# A nanobody against a bacterial nucleotidyl transferase domain protein

The target is a bacterial polymerase nucleotidyl transferase domain-containing protein.

Target sequence: MTDSKKHEVLVKKELTRILRVIRERYQPLKVILYGSTVTGQINEWSDIDLVVIKNTKRRFYDRIGEVVKLVKPRESLDVLVYTPEEYARLTKESWFVGEEVTKKGKVIYAV

Starting nanobody, numbered sequentially along the chain: QVQLVESGGGVVQPGRSLRLSCAASGFTLNKHLTGWYRQAPGKQRELVASILPDGFNIYYADSVKGRFTISRDNSKNTMYLQMNSLKPEDTAVYYCAKISYLGDGGENNVWGQGTQVTVSS

A model of the two together, with the target as the first chain:
């Protein structure tokens, strides 16, 4: 097994664990995977990139900390948390959210 | 390899302005949480400003709000900090960072080498 394939196995295993923790303990409305993990082009540098949709009144930066503390990531994780209203607006107004998350991303969990 | 290189620091009189630049390589700035920290002598490193990949969610520390502006030029993969109305208490080494998350004090950030800003008469 090549080093790149070993890393791919670790990333997929970690993603499964992270999703289970988020689903059980954070209880979001939706989780979207984006970035290189969606395309299957996972190498030894690949991050896990998630957008989490949740009803919350917490400040955006506090939400990120909350998720990271619950998940305790073992691999590189980039996570963003939006309310449904924020996500709907940003899909229209932000190239990043519209293109990289909404169009190219994969919904991996939804209620 | 992820690298961040700061420039634009210097010595200025109070009330003047400086613009810091952070050139990034090995990653795309507008796809990550990024920002500026500073460390004054004898003090802990503190977050000054950060910008989310969406380009709309921007944080400023209370001590700089209204005076400092963070921005990006995505075509140059460069982040900026415009610092207006500088005060002696803004004297610090300024670092740009690829931020892992805001709650850990920067433990898992990727840092530049820093650029000195000195505000003195």

All structures and effects on binding described here are inferred by computation, not observed in experiments.

## Aromatic and acidic surfaces of the target

The first candidate changes the binder's isoleucine 58 to lysine, in CDR2, where the isoleucine has no lasting contact with the target. Predicted affinity increases, and the edit is kept. Lys58 only grazes the target's Phe60, but CDR3 gains contacts: Ser100 hydrogen-bonds to target Ser76, Tyr101 forms a backbone-to-backbone hydrogen bond with target Leu77, and Leu102 rests on target Arg74. The benefit may therefore be indirect, arising from how the nanobody sits.

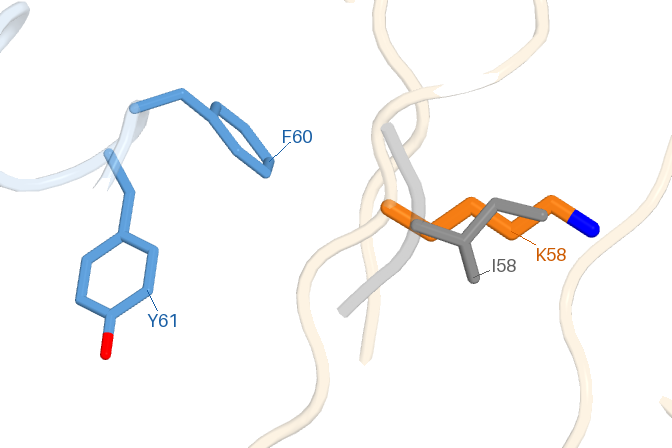
Isoleucine 58 to lysine, with the old side chain in gray, the new one in orange, and target Phe60 and Tyr61 in blue. Dashes in these pictures mark polar contacts in a single prediction; some don't hold up in repeat predictions, and the text doesn't count them.

In CDR1, histidine 32 to lysine replaces a ring that lightly touches the target's Asp78. This candidate is a poorer predicted binder than the best design so far and is set aside. Lys32 forms salt bridges with target Asp47 and Asp49, while binder Asn57 leaves target Phe60 and binder Ser100 loses its hydrogen bond. The new charge pairs apparently do not repay the disturbance elsewhere.

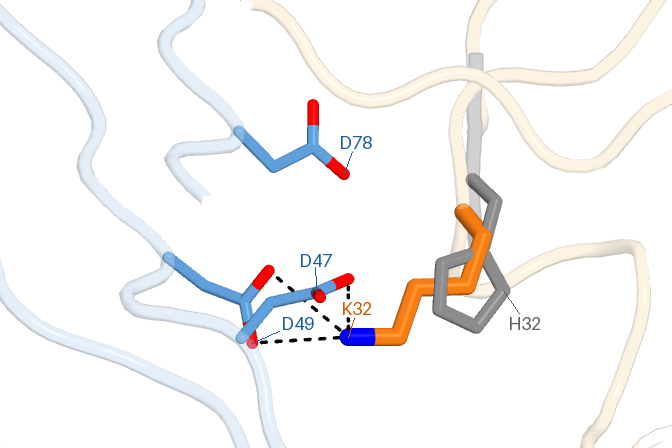
Histidine 32 to lysine, with target Asp47, Asp49 and Asp78.

Aspartate 54 to isoleucine alters a CDR2 residue that hydrogen-bonds to target Tyr82, lies against that ring and Leu90, and has a backbone hydrogen bond with target Ser94. Predicted affinity decreases sharply, and the aspartate stays. The complex can no longer be modelled reliably, so its contacts are unknown. A branched hydrocarbon cannot accept hydrogen bonds as a carboxylate does, which plausibly deprives the loop of an anchor.

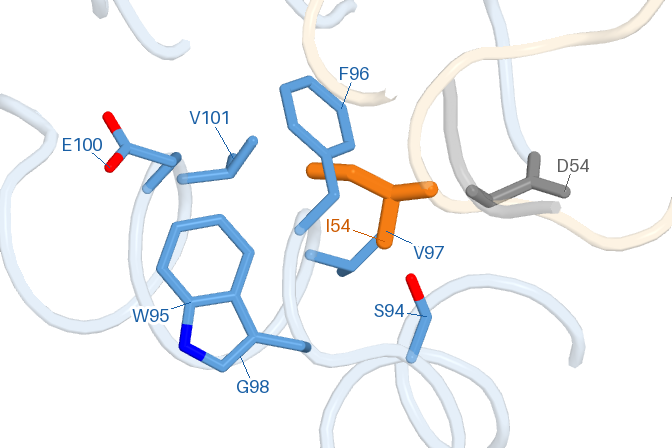
Aspartate 54 to isoleucine, laid onto the earlier design's pose, with target residues including Ser94, Trp95, Phe96 and Glu100.

In CDR3, serine 100 to lysine replaces a small residue hydrogen-bonded to the target's Ser76. The edit is predicted to weaken binding and is dropped. Lys100 still bonds to Ser76 and adds a salt bridge with target Asp78, but binder Tyr101 loses its backbone bond to target Leu77, and binder Lys31 comes off target Trp95. Accommodating the longer side chain may pull the neighbouring backbone out of alignment.

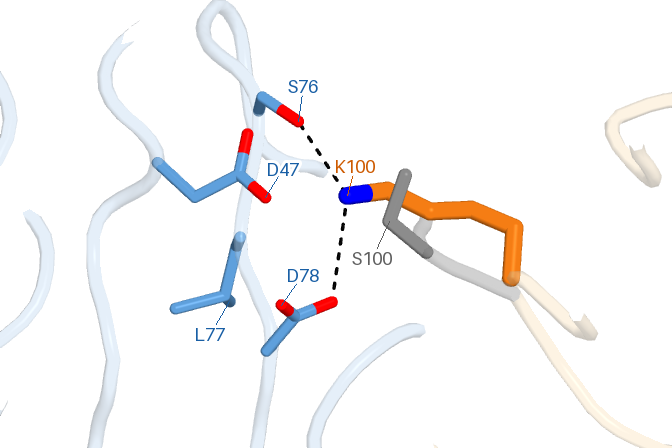
Serine 100 to lysine, beside target Asp47, Ser76, Leu77 and Asp78.

The next candidate changes leucine 52 to methionine, at a CDR2 position nestled against target Phe60, Leu80 and Tyr82. It is a far poorer predicted binder and is not retained. Met52 touches target Phe60, Tyr61, Ile64 and Leu80, while CDR3 loses its hydrogen bonds to target Ser76 and Leu77. Methionine suits hydrophobic surroundings, so the likelier problem is its length, which may shift the binder on the surface.

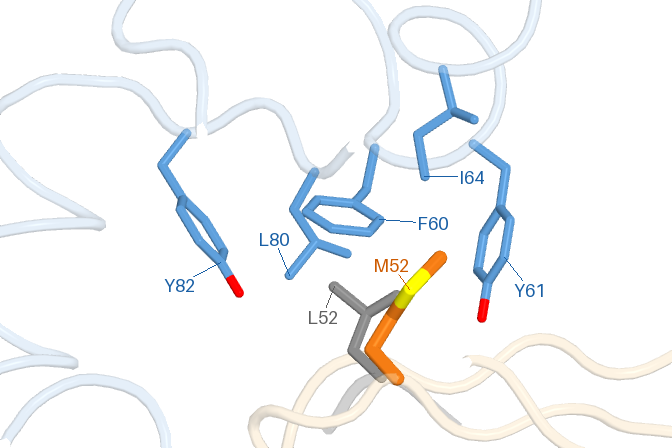
Leucine 52 to methionine, among target Phe60, Tyr61, Ile64, Leu80 and Tyr82.

## The target's helices and the Pro73 loop

Lysine 31 to valine edits a CDR1 residue that leans on target Trp95 and forms a salt bridge with target Glu100. Predicted affinity is essentially unchanged, and the best design so far keeps its lysine. Val31 sits against the target's Trp95 and Phe96, so nonpolar contact with these rings may make up for the missing charge pair.

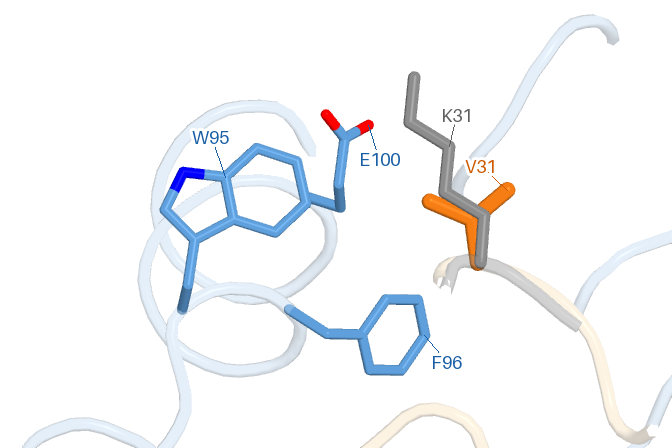
Lysine 31 to valine, with target Trp95, Phe96 and Glu100.

Tyrosine 59 to phenylalanine removes the hydroxyl from a CDR2 ring that contacts target Phe60 and Tyr61. Predicted affinity decreases, so the tyrosine remains. Phe59 stays on Tyr61 but no longer engages Phe60. The hydroxyl may extend the ring's reach or help to orient it.

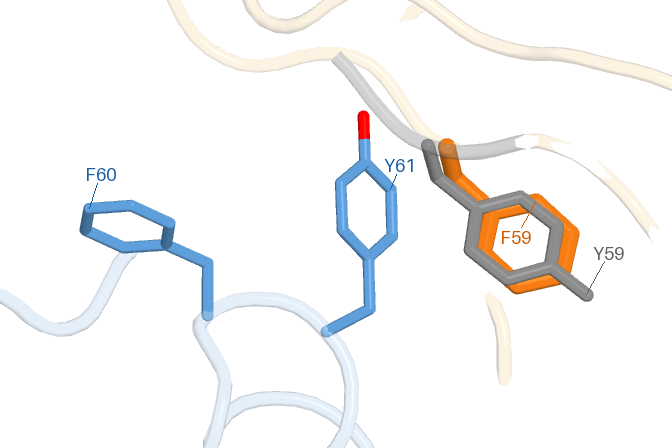
Tyrosine 59 to phenylalanine, next to target Phe60 and Tyr61.

Glycine 103 to glutamine adds a side chain where the CDR3 backbone hydrogen-bonds to the backbone of target Pro73. The candidate is a comparable predicted binder, and the edit is not taken up. Gln103 makes the same bond, which suggests that this main-chain contact does not depend on the flexibility of glycine.

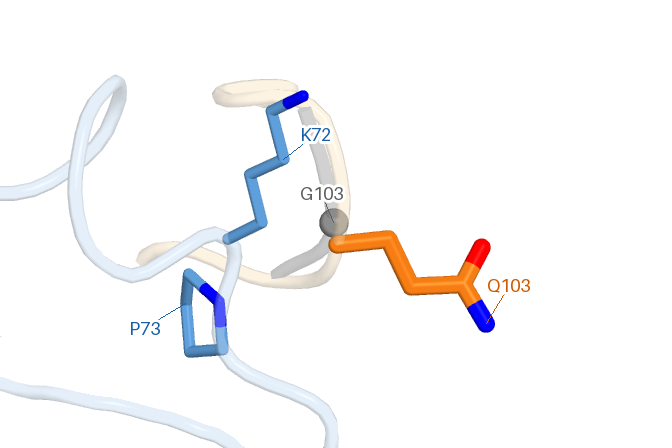
Glycine 103 to glutamine, near target Lys72 and Pro73.

Further along CDR3, asparagine 108 to histidine replaces an amide that hydrogen-bonds to target Ser76. The edit is predicted to strengthen binding, and it joins Lys58 in the best design so far. His108 merely brushes Ser76. The contacts do not explain the gain, since a hydrogen bond disappears with no evident replacement.

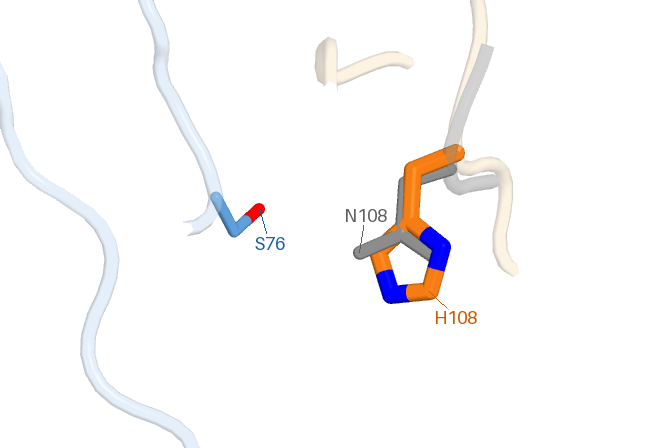
Asparagine 108 to histidine, with target Ser76.

## CDR2 around the target's Phe60

Asparagine 57 to tyrosine enlarges a CDR2 residue that rests against target Phe60. The result is a poorer predicted binder, and the asparagine is retained. Tyr57 preserves that contact and adds a hydrogen bond to target Arg89, so the contacts alone give no reason for the decline.

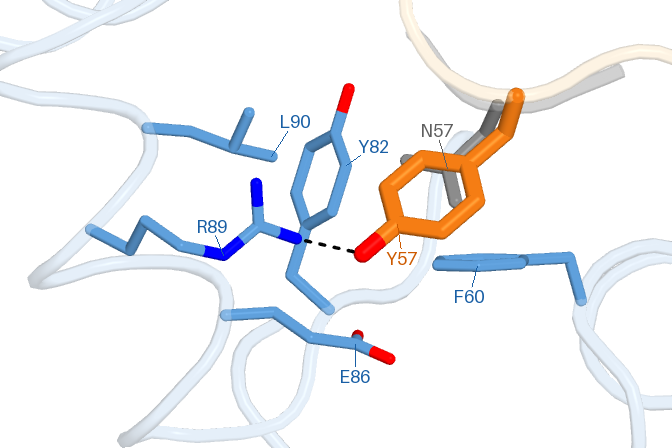
Asparagine 57 to tyrosine, with target Phe60, Tyr82, Glu86, Arg89 and Leu90.

Leucine 52 to lysine returns to the CDR2 residue lying against target Phe60, Leu80 and Tyr82. This edit is predicted to weaken binding greatly and is discarded. No dependable arrangement of the complex emerges. Lysine is long, like methionine, and probably pays a further penalty for bringing a charge among nonpolar groups.

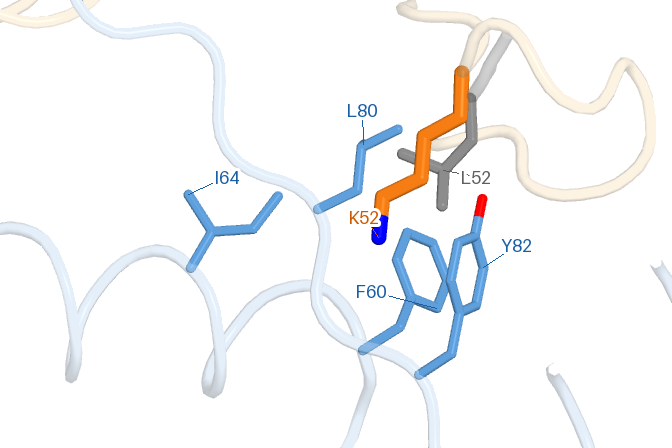
Leucine 52 to lysine, with target Phe60, Ile64, Leu80 and Tyr82.

Leucine 52 to alanine shortens the same side chain, again starting from its contacts with target Phe60, Leu80 and Tyr82. Predicted affinity increases, and Ala52 is carried forward with Lys58 and His108. Of those contacts, alanine retains only Phe60, but both it and binder Asn57 gain backbone hydrogen bonds to target Tyr61. Limited space would account for all the substitutions here: longer side chains crowd the site, whereas a methyl group lets the loop settle within hydrogen-bonding distance.

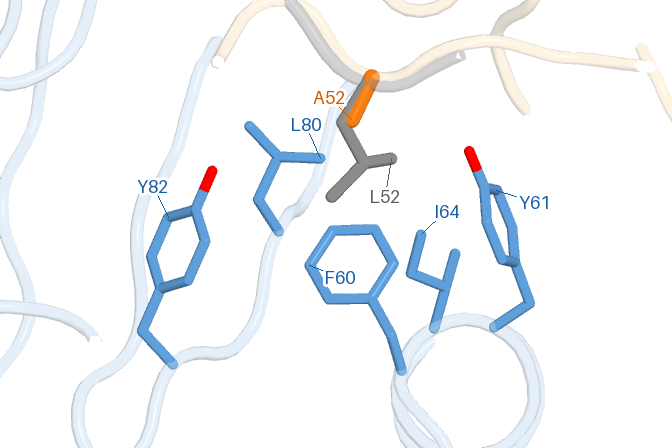
Leucine 52 to alanine, among target Phe60, Tyr61, Ile64, Leu80 and Tyr82.

## CDR3 and CDR2 along the Phe60 to Val68 helix

In CDR3, glycine 105 to arginine changes a residue in only glancing contact with target Val68. Predicted affinity holds about level with the best design so far, which keeps the glycine. Arg105 lies against target Lys69, where any benefit from added contact may be offset by the closeness of like charges.

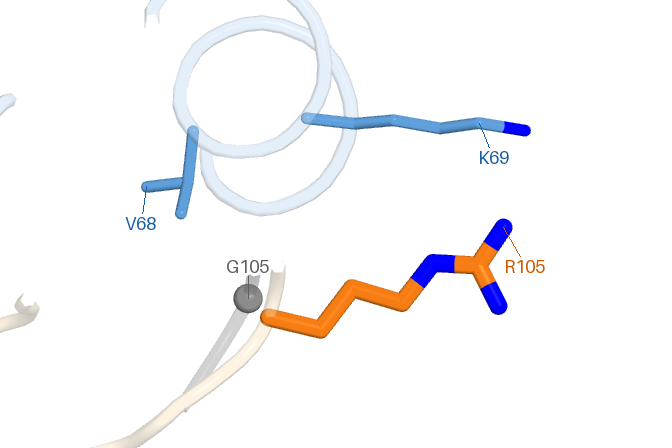
Glycine 105 to arginine, near target Val68 and Lys69.

Tyrosine 101 to valine replaces a CDR3 residue that covers target Ile64 and Val68 and pairs its backbone with that of target Leu77. The edit is predicted to weaken binding and is left out. Val101 touches the same residues, but the backbone bond is gone, as are the bonds from binder Ser100 to target Ser76 and from binder Gly103 to target Pro73. The short, branched side chain may reach the hydrophobic patch only by displacing the loop.

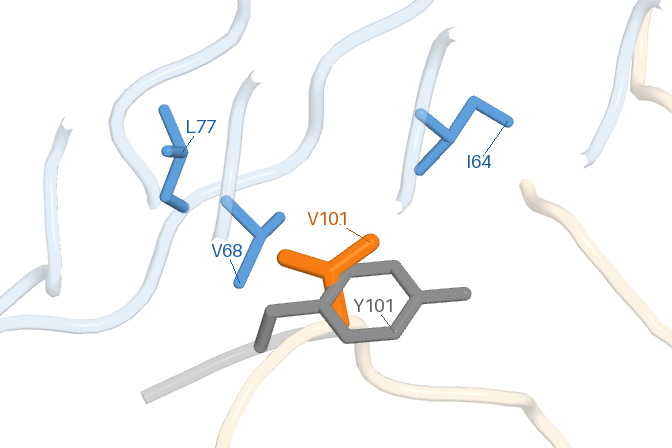
Tyrosine 101 to valine, with target Ile64, Val68 and Leu77.

Asparagine 57 to phenylalanine edits a CDR2 residue that now both contacts target Phe60 and has a backbone hydrogen bond to target Tyr61. Predicted binding is much the same, and the edit is not adopted. Phe57 preserves these interactions and also reaches target Tyr82 and Glu86, so extra contact here again seems to add little. Its difference from tyrosine cannot be assigned to the hydroxyl alone, because binder position 52 has changed in between.

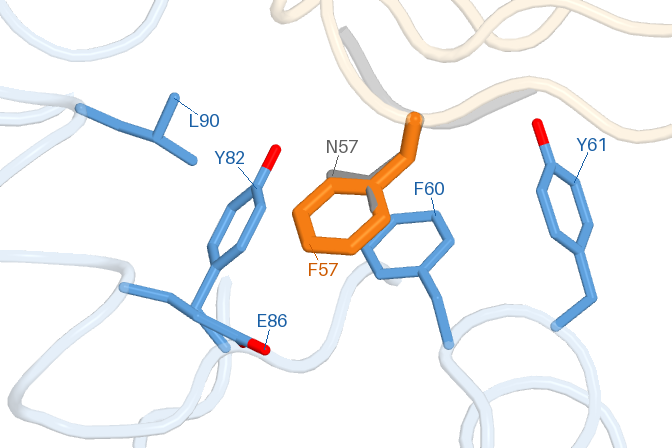
Asparagine 57 to phenylalanine, with target Phe60, Tyr61, Tyr82, Glu86 and Leu90.

Tyrosine 101 to arginine revisits the CDR3 residue whose ring lies on target Ile64 and Val68 and whose backbone bonds to target Leu77. The candidate is an about equal predicted binder, so tyrosine stays. Arg101 leaves the helix for target Pro73, Ser76 and Leu77, hydrogen-bonding to the Pro73 backbone and preserving the backbone bond with Leu77. Binder Ser100 switches its hydrogen bond from target Ser76 to the Leu77 backbone. Set beside valine, this suggests that main-chain pairing matters more here than a hydrophobic side chain.

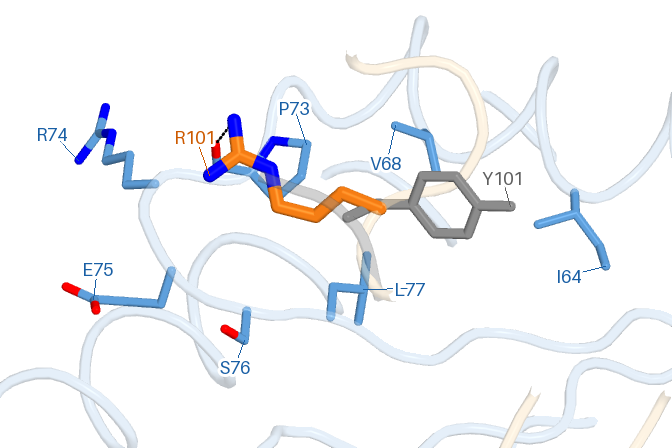
Tyrosine 101 to arginine, with target Ile64, Val68 and the stretch from Pro73 to Leu77.

Isoleucine 51 to tyrosine changes a CDR2 residue that scarcely reaches target Tyr61. There is no appreciable change in predicted affinity, and the isoleucine remains. Tyr51 makes equally faint contact, so this side chain probably contributes little to the interface.

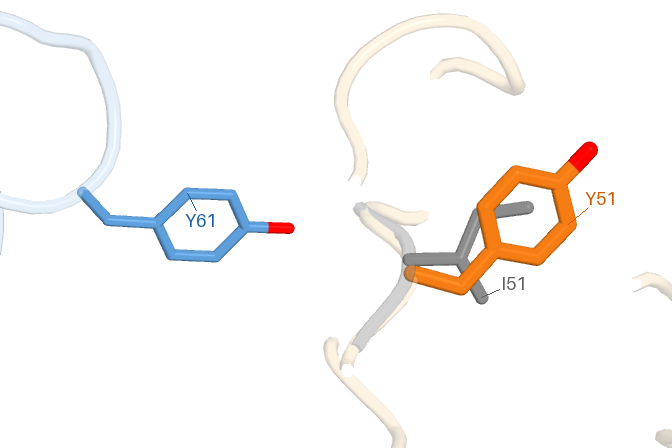
Isoleucine 51 to tyrosine, near target Tyr61.

## The interface as a whole

The best design overall combines isoleucine 58 to lysine, asparagine 108 to histidine and leucine 52 to alanine. It is a far better predicted binder than the starting nanobody.

Its sequence is: QVQLVESGGGVVQPGRSLRLSCAASGFTLNKHLTGWYRQAPGKQRELVASIAPDGFNKYYADSVKGRFTISRDNSKNTMYLQMNSLKPEDTAVYYCAKISYLGDGGEHNVWGQGTQVTVSS

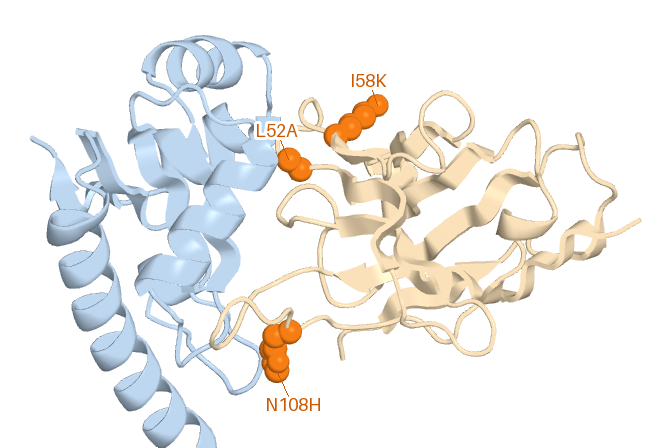
The whole final complex, with the target in pale blue, the binder in pale orange, and the side chains that differ from the start as orange spheres.

The predictions favor a binder whose CDR2 fits closely against the target's Phe60, Tyr61 and Tyr82. That means a small residue at binder position 52, a hydrogen-bonding aspartate at 54 and tyrosine in preference to phenylalanine at 59. Binder Pro53 adds nonpolar contact with target Leu80 and Phe96, as binder Phe56 does with target Leu90, although neither is varied here.

In CDR3, they favor side chains that preserve backbone pairing with the target's Leu77 and Pro73: serine at 100, tyrosine or arginine at 101, and glycine or glutamine at 103. Binder Lys58 and His108 are also preferred despite little direct contact, while positions 31, 51 and 105 tolerate the alternatives tried.

The largest predicted penalties come from a long or charged side chain at 52 and from isoleucine at 54. Valine at 101 and tyrosine at 57 are also disfavored. So is lysine at 32 or 100, where new salt bridges with the target's aspartates come at the expense of existing contacts.